# Substitutions in a minibinder against a Vibrionales AraC-type protein

The starting design is an 82-residue minibinder that rests two helices against its target, an AraC-type DNA-binding domain-containing protein from Vibrionales.

Target: MNYAIEFHDANYPFLNVAARKKALKHSLLSVVEGLALIKLGKHEYAIEPGQHFWIPQGCLSALTFLPNTRVTRCAFSVRLTDVFPQQAGYVEPSALLSALIEKLVTTKARSEHQLNLLAVVRHEVLTLKPALTRSALTDSINQWTPGCESRVSIELCLVLTMREARKMKLSGKKQSEIVAKLFDNNLGEYEQLCFLVFGEAL

Starting design: MSEREREAREIARELYDQLLDIFERYLDTGDWLFLYHAVRMLIRQFIRRLKRRGFSDAEIIYIVLRTLIRALEEAFRRRRRR

Folding the sequences together gives this model.
């Protein structure tokens, strides 16, 4: 029971690209700073600071956390008998739920106080109404391709280009092919951006 | 004014606006290496665009250089007012 609900406060100083996977727990993801992207099927959704996103257990998704992103996450075990929201999407937390999330950031993990707060969070999430909406930023990200003009900021363009470089490497492409396609054969640019964006060589 | 001249002015304005935005976000932060790569990628995108539109290398150099200088000067002017 006491470990059935977990709270996490995570900071991503560098680009973090998660593999596509089914969620093992229901979760409420909140972006405090930076930007998170969640790919659901054919569409990728931007989760901006102040936004909250519900990810039900079994949801097949791929998460990307941009550099300098901070998120909180409430995770709920499938052993809980409550009927949690079954759709993925943006949610509008109640004033109480928002305050609980803020308080949890400064509450000692595994404390009796944390457990009491999480018990209230459990009840508050049952009435969430997840919806998928498309902001201008979400639309711009879905239209983005490497090397093409886009409506995303140049910073986001750099990060998405580096994410594409990672994808190419994982698919078996040679570094020379990646640098030729994405960086105009400028190996130095690629190597510096790997360090700046991923914090390490790819 | 000619269609070509109008197109050059439009492209230069877009580049100017984006450069100015980058300078205003990064000029104070000390993130020199990231600023350099952001500007580099933006300029590369605009050079490719101008080449596809048929501008000569000399025209491209002038358009890009003039626009970069103007955006930088404006960024410093705005900082003095803050």
């Amino acid at each position: 029971m006491n470990y059935a609900i977990e709270f996490h406060d995570a900071n991503y100083p560098f680009l973090n690209v998660a593999a596509r996977k089914k969620a093992l727990k229901h979760s409420l993801l909140s972006v405090v700073e930076g930007l998170a992207l969640i790919k659901l099927g054919k569409h990728e959704y931007a989760i901006e600071p102040g936004q909250h996103f519900w990810i039900p257990q079994g949801c097949l998704s791929a998460l990307t956390f941009l550099p300098n992103t901070r998120v909180t996450r409430c995770a709920f075990s499938v052993r809980l008998t409550d009927v949690f929201p079954q759709q993925a999407g943006y949610v509008e937390p109640s004033a109480l739920l928002s305050a609980l999330i803020e308080k949890l950031v400064t509450t000692k993990a595994r404390s009796e106080h944390q457990l009491n707060l999480l018990a209230v969070v459990r009840h508050e999430v049952l009435t969430l109404k997840p919806a998928l909406t498309r902001s201008a930023l979400t639309d711009s990200i879905n239209q983005w391709t490497p090397g093409c003009e886009s409506r995303v900021s140049i910073e986001l363009c750099l990060v998405l280009t580096m994410r594409e470089a990672r994808k190419m490497k994982l698919s078996g492409k040679k570094q020379s092919e990646i640098v030729a396609k994405l960086f105009d054969n400028n190996l130095g640019e690629y190597e510096q951006l790997c360090f700046l964006v991923f914090g390490e060589a790819l | 004014m000619s269609e070509r001249e109008r197109e050059a002015r439009e492209i230069a304005r877009e580049l100017y606006d984006q450069l100015l935005d980058i300078f205003e976000r990064y000029l104070d932060t000390g993130d020199w290496l990231f600023l350099y790569h952001a500007v580099r990628m933006l300029i590369r995108q605009f050079i490719r665009r101008l080449k596809r539109r048929g501008f000569s290398d000399a025209e491209i150099i002038y358009i890009v250089l003039r626009t970069l200088i103007r955006a930088l000067e404006e960024a410093f002017r705005r900082r003095r007012r803050r």

Binder Ile22, Met41 and Leu42 gather around target Ile154, while binder Leu33, Phe34 and His37 cover target Leu196, Leu158 and Leu193. Around this hydrophobic center, binder arginines pair with target Glu149, Glu155, Asp184 and Glu189.

All structures and binding outcomes here are computed, and none has been measured. Each step modifies the reference, meaning the best design so far. Residues cited with numbers above 82 are the target's, and the rest are the binder's.

## Step 1: p.Phe34Trp

Phe34, on the second helix, lies against Glu155 and Leu158. With tryptophan, the design is predicted to bind worse. No reliable pose emerges, possibly because the larger ring fits poorly among these neighbors.

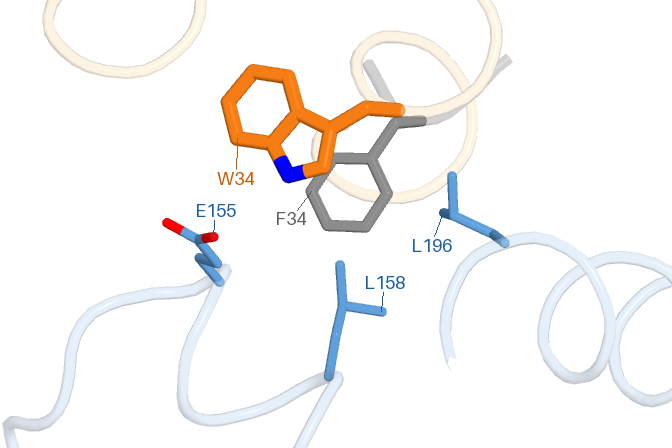
Binder p.Phe34Trp, with the old side chain gray, the new one orange, and target Glu155, Leu158 and Leu196 blue. Here and below, any dashes link polar atoms that lie close in one sampled model; a bond that most other predictions lack is treated as absent in the text.

## Step 2: p.Arg44Asn

Arg44, further along that helix, touches Asp184 and forms a salt bridge with Glu189. Predicted affinity decreases. The placement is uncertain, but short, neutral asparagine probably cannot replace the charge pairing.

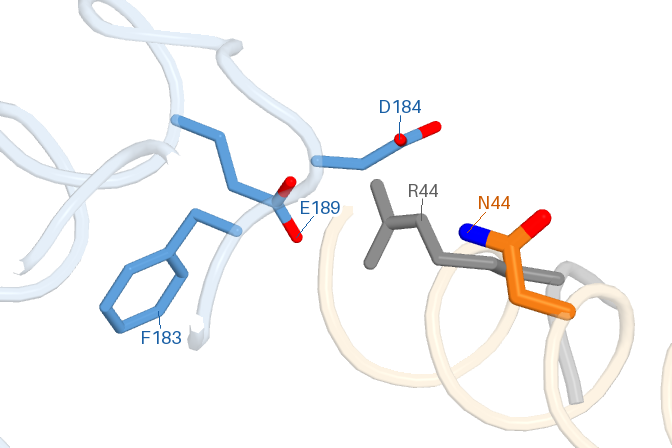
Binder p.Arg44Asn beside target Phe183, Asp184 and Glu189.

## Step 3: p.His37Tyr/p.Leu42Ala/p.Gln45Leu

His37 contacts Glu189 and Leu193 and hydrogen-bonds to Gln192. Leu42 meets Ile154, and Gln45 grazes Ile154 and Cys157. Computed binding goes up, making this the reference.

Tyr37 keeps the packing without the hydrogen bond, Ala42 still meets Ile154, and Leu45 reaches Gly147 in a target loop. Gln18 also gains contact with Ile154. The helices may settle more snugly, though no single substitution can be credited.

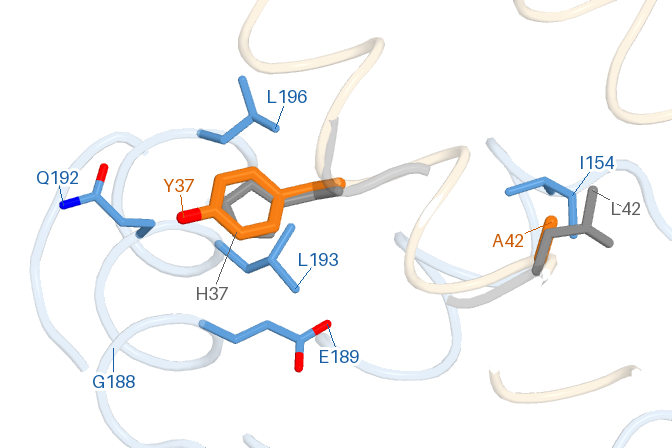
Binder p.His37Tyr/p.Leu42Ala with target Ile154, Glu189, Gln192 and Leu193.

## Step 4: p.Arg40Ala/p.Arg44Lys/p.Leu45Ile/p.Arg48Tyr

Arg40 pairs with Glu189, Arg48 with Asp184, and Arg44 with both, while Leu45 touches Gly147. The predicted effect is strongly negative. The binder has no dependable placement, plausibly because less positive charge faces the acidic patch.

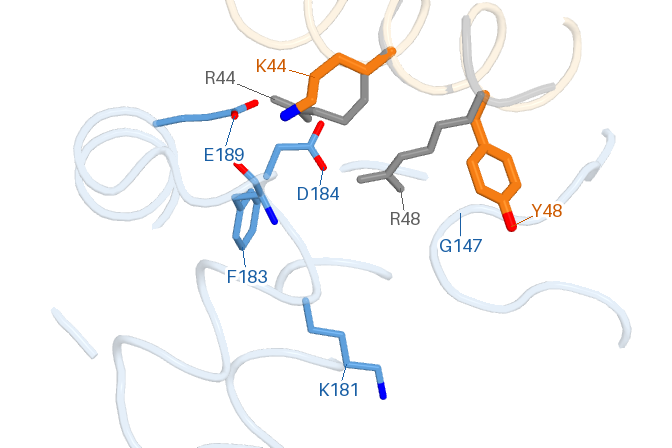
Binder p.Arg44Lys/p.Arg48Tyr, overlaid on the earlier pose, near target Asp184 and Glu189.

## Step 5: p.Met41Gln

Met41 rests on Ile154 at the center of the interface. Predicted affinity decreases sharply. The model settles on no clear pose, and a polar amide may be costly to bury here.

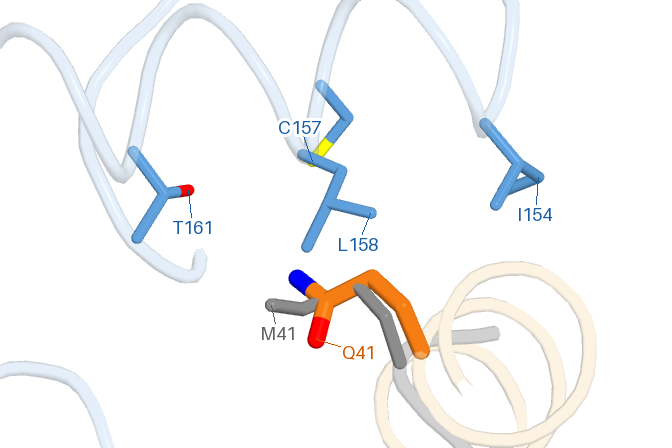
Binder p.Met41Gln among target Ile154, Cys157, Leu158 and Thr161.

## Step 6: p.Ile22Met/p.Arg44Gln/p.Arg49Tyr

Ile22, on the first helix, contacts Ile154. Arg44 bridges to Asp184 and Glu189, and Arg49 to Glu149. This variant is predicted to bind worse. Its contacts are unresolved, but lost salt bridges are a likely cause, consistent with step 2.

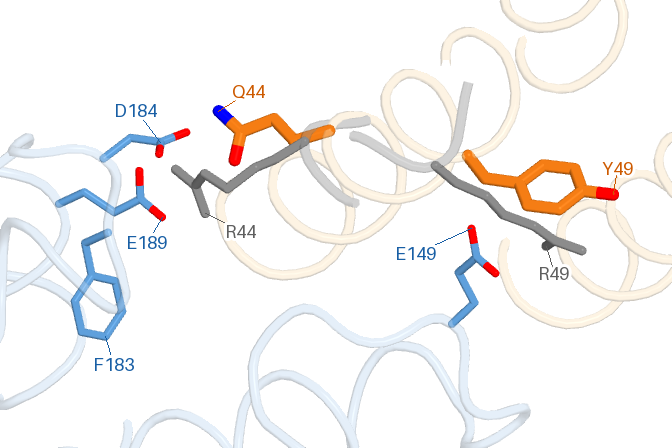
Binder p.Arg44Gln/p.Arg49Tyr with target Glu149, Asp184 and Glu189.

## Step 7: p.Ala38Leu

Ala38, on the second helix, only brushes Ile154 and Leu158. Predicted affinity increases, and the substitution is kept. Leu38 sits against Ile154 and Glu155, apparently filling space that alanine leaves open. Met41 gains contact with Thr161, while Phe34 loses Glu155.

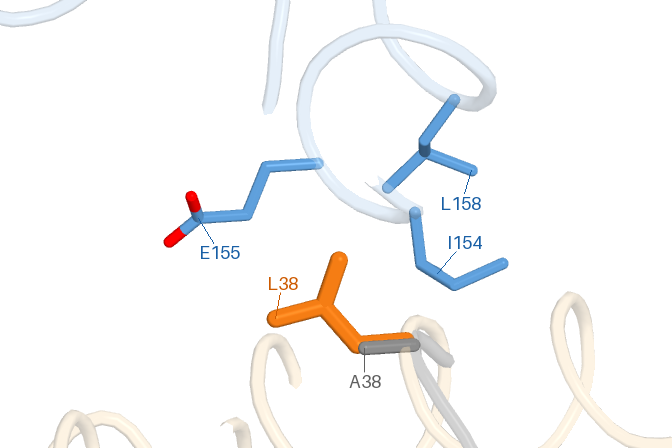
Binder p.Ala38Leu facing target Ile154, Glu155 and Leu158.

## Step 8: p.Leu38Lys

Lysine replaces the leucine lying against Ile154 and Glu155. Computed binding goes down steeply. No trustworthy pose results, which suggests that burying a charge beside Ile154 costs more than pairing with Glu155 could return.

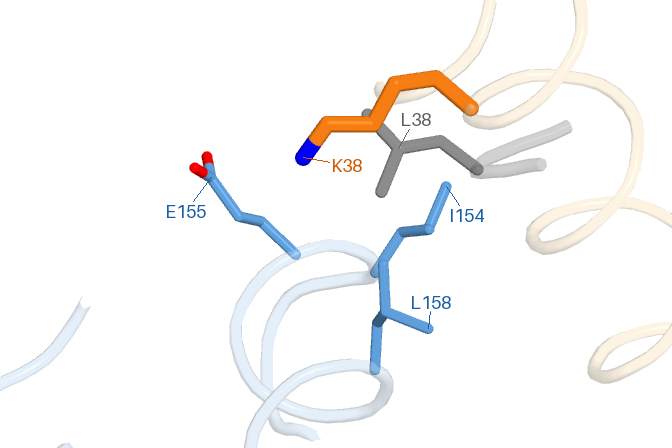
Binder p.Leu38Lys facing target Ile154, Glu155 and Leu158.

## Step 9: p.Leu45Asn

Leu45 touches the target loop at Gly147. The asparagine variant is predicted to bind far worse and cannot be placed reliably. Since the two side chains branch alike, the loss of nonpolar surface is a likely cause.

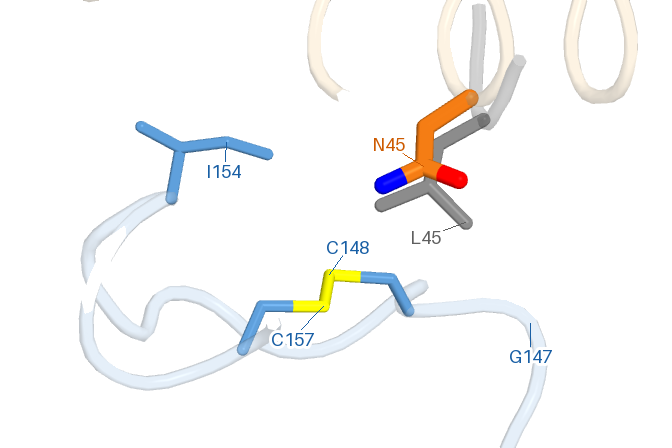
Binder p.Leu45Asn near target Gly147, Cys148, Ile154 and Cys157.

## Step 10: p.Phe34Ile/p.Leu38Gln/p.Arg52Tyr

Phe34 now skims Leu196, Leu38 contacts Ile154 and Glu155, and Arg52 hydrogen-bonds to the Gly147 backbone. Predicted affinity decreases greatly, and the pose is uncertain. A polar residue at 38 is suspect after step 8, although the other substitutions may contribute.

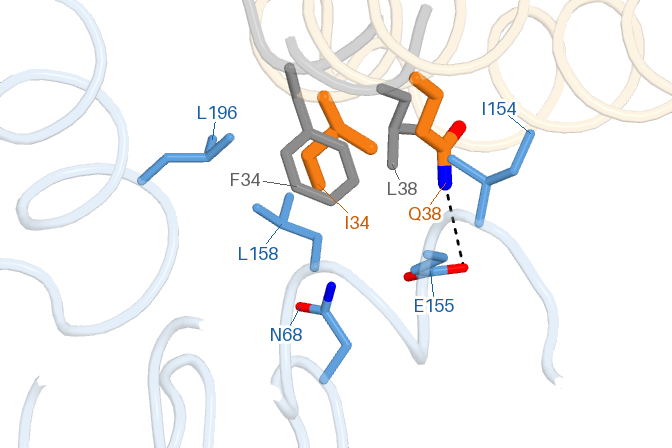
Binder p.Phe34Ile/p.Leu38Gln with target Ile154, Glu155, Leu158 and Leu196.

## Step 11: p.Leu33Ile/p.Leu38Gln/p.Arg49Leu/p.Arg52Met

Leu33 covers Leu196, Leu38 meets Ile154 and Glu155, and Arg49 and Arg52 engage Glu149 and Gly147, respectively. The predicted effect is large and negative. With no credible pose to inspect, Gln38, shared with step 10, is a plausible but unproven explanation.

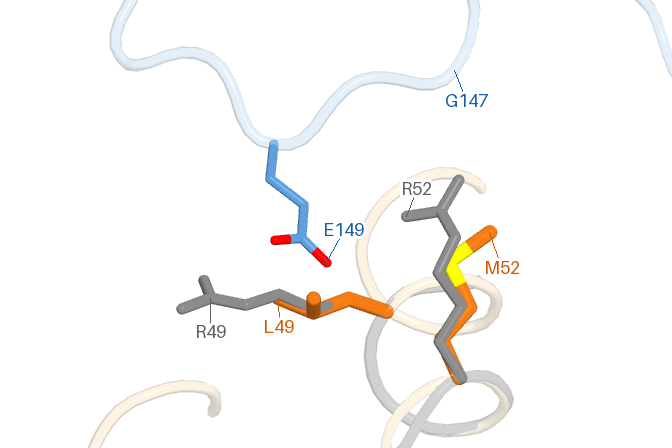
Binder p.Arg49Leu/p.Arg52Met, overlaid on the earlier pose, beside target Gly147 and Glu149.

## Step 12: p.Ala12Gly/p.Tyr37His/p.Met41His

Ala12 makes no lasting target contact. Tyr37 spans Glu189, Gln192, Leu193 and Leu196, and Met41 touches Ile154 and Thr161. Computed binding is about unchanged, so the reference stays.

His37 regains the Gln192 hydrogen bond, and His41 fits against Ile154, Cys157 and Leu158, but Arg52 and Arg53 lose their bonds to Gly147 and Glu149. Gains and losses may cancel. At 41, histidine's ring may offer packing that glutamine cannot.

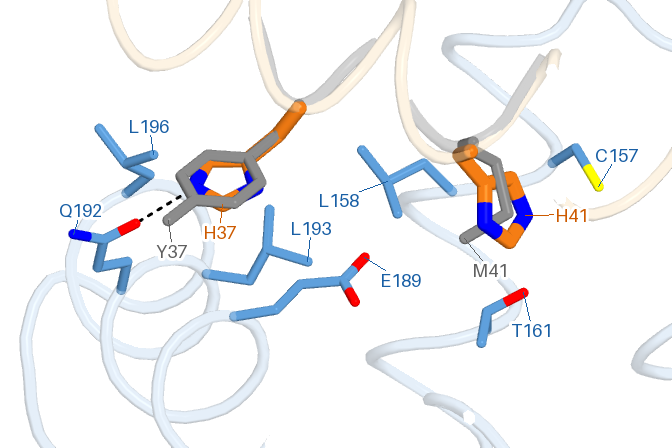
Binder p.Tyr37His/p.Met41His with target Cys157, Leu158, Gln192 and Leu193.

## Step 13: p.Gln18Arg

Gln18, on the first helix, leans on Ile154. The arginine variant is predicted to bind better and becomes the reference. Arg18 keeps that contact and hydrogen-bonds to the backbone of Ser150 and Val152. Its long reach and multiple donors probably suit the loop's carbonyls, outweighing the loss of Arg52's bond to Gly147.

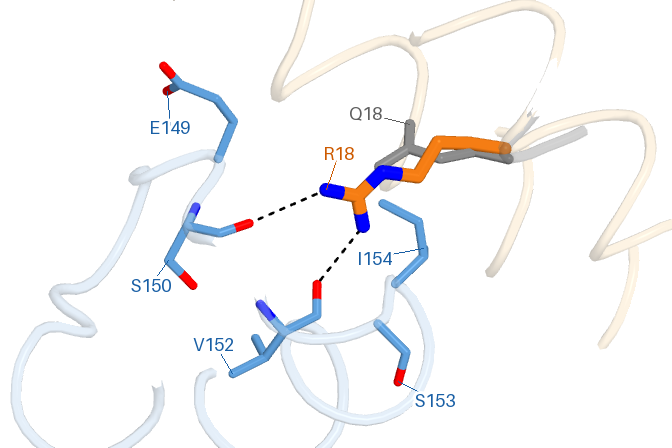
Binder p.Gln18Arg alongside target Ser150, Val152 and Ile154.

## Step 14: p.Leu45Asn

In this reference, Leu45 contacts both Gly147 and Cys157. Asparagine sends computed binding far down and leaves the pose undefined. The repeat of step 9 in a new background supports a need for nonpolar packing here.

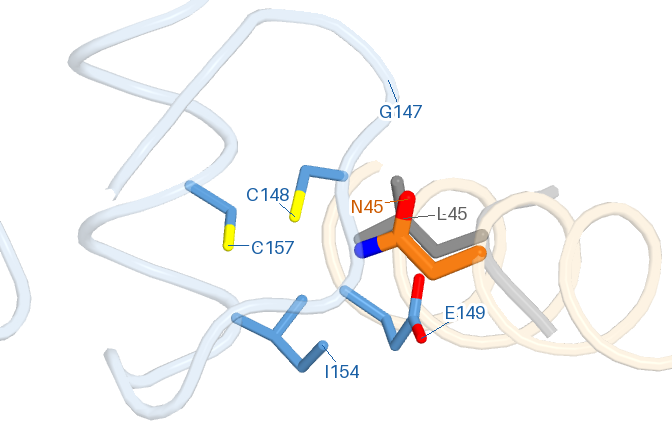
Binder p.Leu45Asn, overlaid on the earlier pose, near target Gly147, Cys148 and Cys157.

## Step 15: p.Arg4Lys/p.Arg25Lys/p.Leu45Gln

Arg4 has no regular target partner, Arg25 pairs with Glu155, and Leu45 meets Gly147 and Cys157. Predicted affinity decreases sharply, with no convincing pose. Both lysines preserve charge, so suspicion falls mainly on the return to polar Gln45.

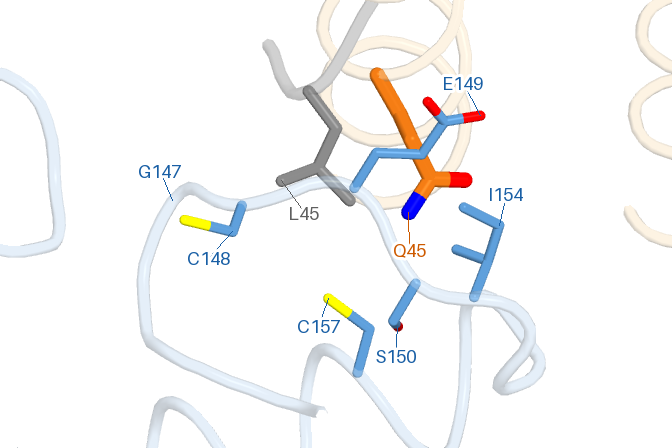
Binder p.Leu45Gln near target Gly147, Cys148 and Cys157.

## Step 16: p.Arg13Glu/p.Phe34Trp/p.Met41His/p.Arg49Tyr

Arg13 lacks a stable target contact, and Phe34 touches Leu158 and Leu196. Met41 meets Ile154, Leu158 and Thr161, and Arg49 forms a salt bridge with Glu149. The predicted effect is positive, and all four substitutions carry forward.

Trp34 spans Glu155, Leu158, Leu196 and Val197, while His41 contacts Ile154, Cys157 and Leu158. Tyr49 rests on Glu149 without a salt bridge, and Leu38 loses a contact with Leu158. Tryptophan's broader coverage may help, but given step 1, any benefit presumably depends on the other substitutions made here or earlier.

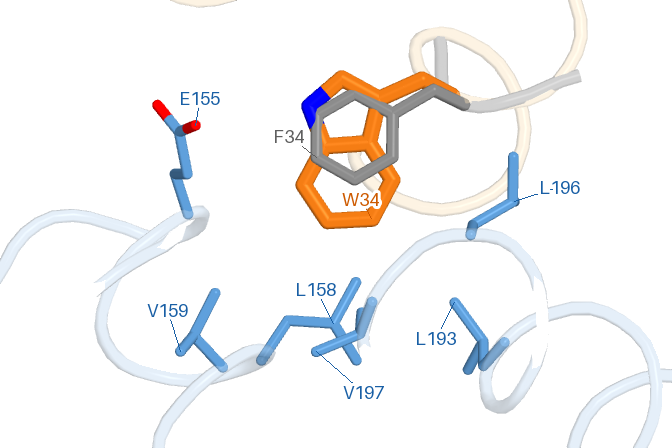
Binder p.Phe34Trp among target Glu155, Leu158, Leu196 and Val197.

## Step 17: p.Ile22Leu

Ile22 still sits on Ile154. Predicted affinity is essentially level, and the reference keeps isoleucine. Leu22 makes the same contact, suggesting that either shape fits. Elsewhere, Leu38 regains Leu158, while Trp34 loses Glu155 and His41 loses Ile154.

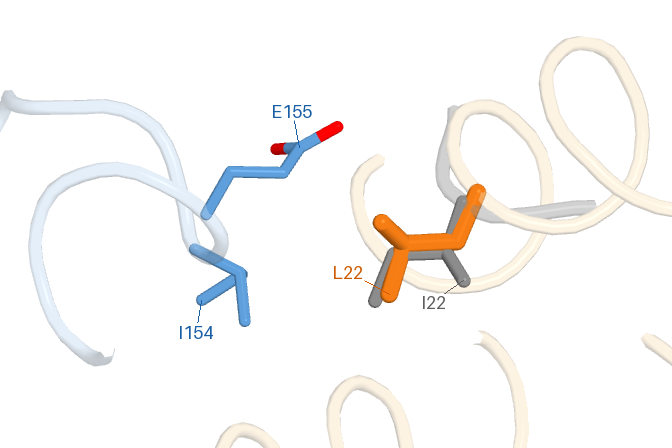
Binder p.Ile22Leu beside target Ile154 and Glu155.

## The resulting design

The best design comes from step 16 and also carries the substitutions of steps 3, 7 and 13. It is predicted to bind far better than the start, with a confidently modelled interface.

Final design: MSEREREAREIAEELYDRLLDIFERYLDTGDWLWLYYLVRHAIRLFIRYLKRRGFSDAEIIYIVLRTLIRALEEAFRRRRRR

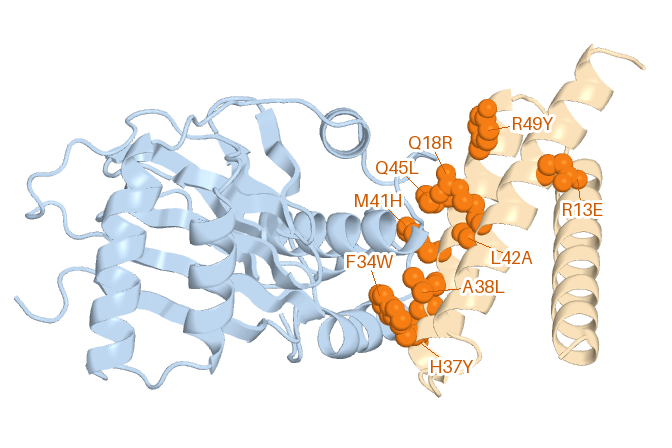
The final complex, with the target pale blue, the binder pale orange, and side chains that differ from the start as orange spheres.

## What the predictions favor

The predictions favor close packing around target Ile154 and Leu158. The binder supplies it with leucine at 38, isoleucine or leucine at 22, and methionine or histidine at 41, alongside a small Ala42. Leu45 extends this surface to target Gly147, Cys148 and Cys157. Leu33 and aromatic residues at 34 and 37 cover the helix bearing target Leu196, although tryptophan at 34 is favored only in combination.

At the rim, the predictions favor arginine at 18 for the backbone of target Ser150 and Val152, and at 40, 44 and 48 for target Asp184 and Glu189. Of these positions, only 18 and 44 are tested alone. Tyr26 hydrogen-bonds to target Glu155, and Arg52 pairs with target Glu149, which may explain why 49 can be neutral.

The substitutions to avoid are lysine at 38, glutamine at 41, and asparagine at 44 or 45, each of which lowers predicted affinity by itself. Glutamine at 38, 44 or 45 also looks unfavorable, though that evidence comes only from combined substitutions.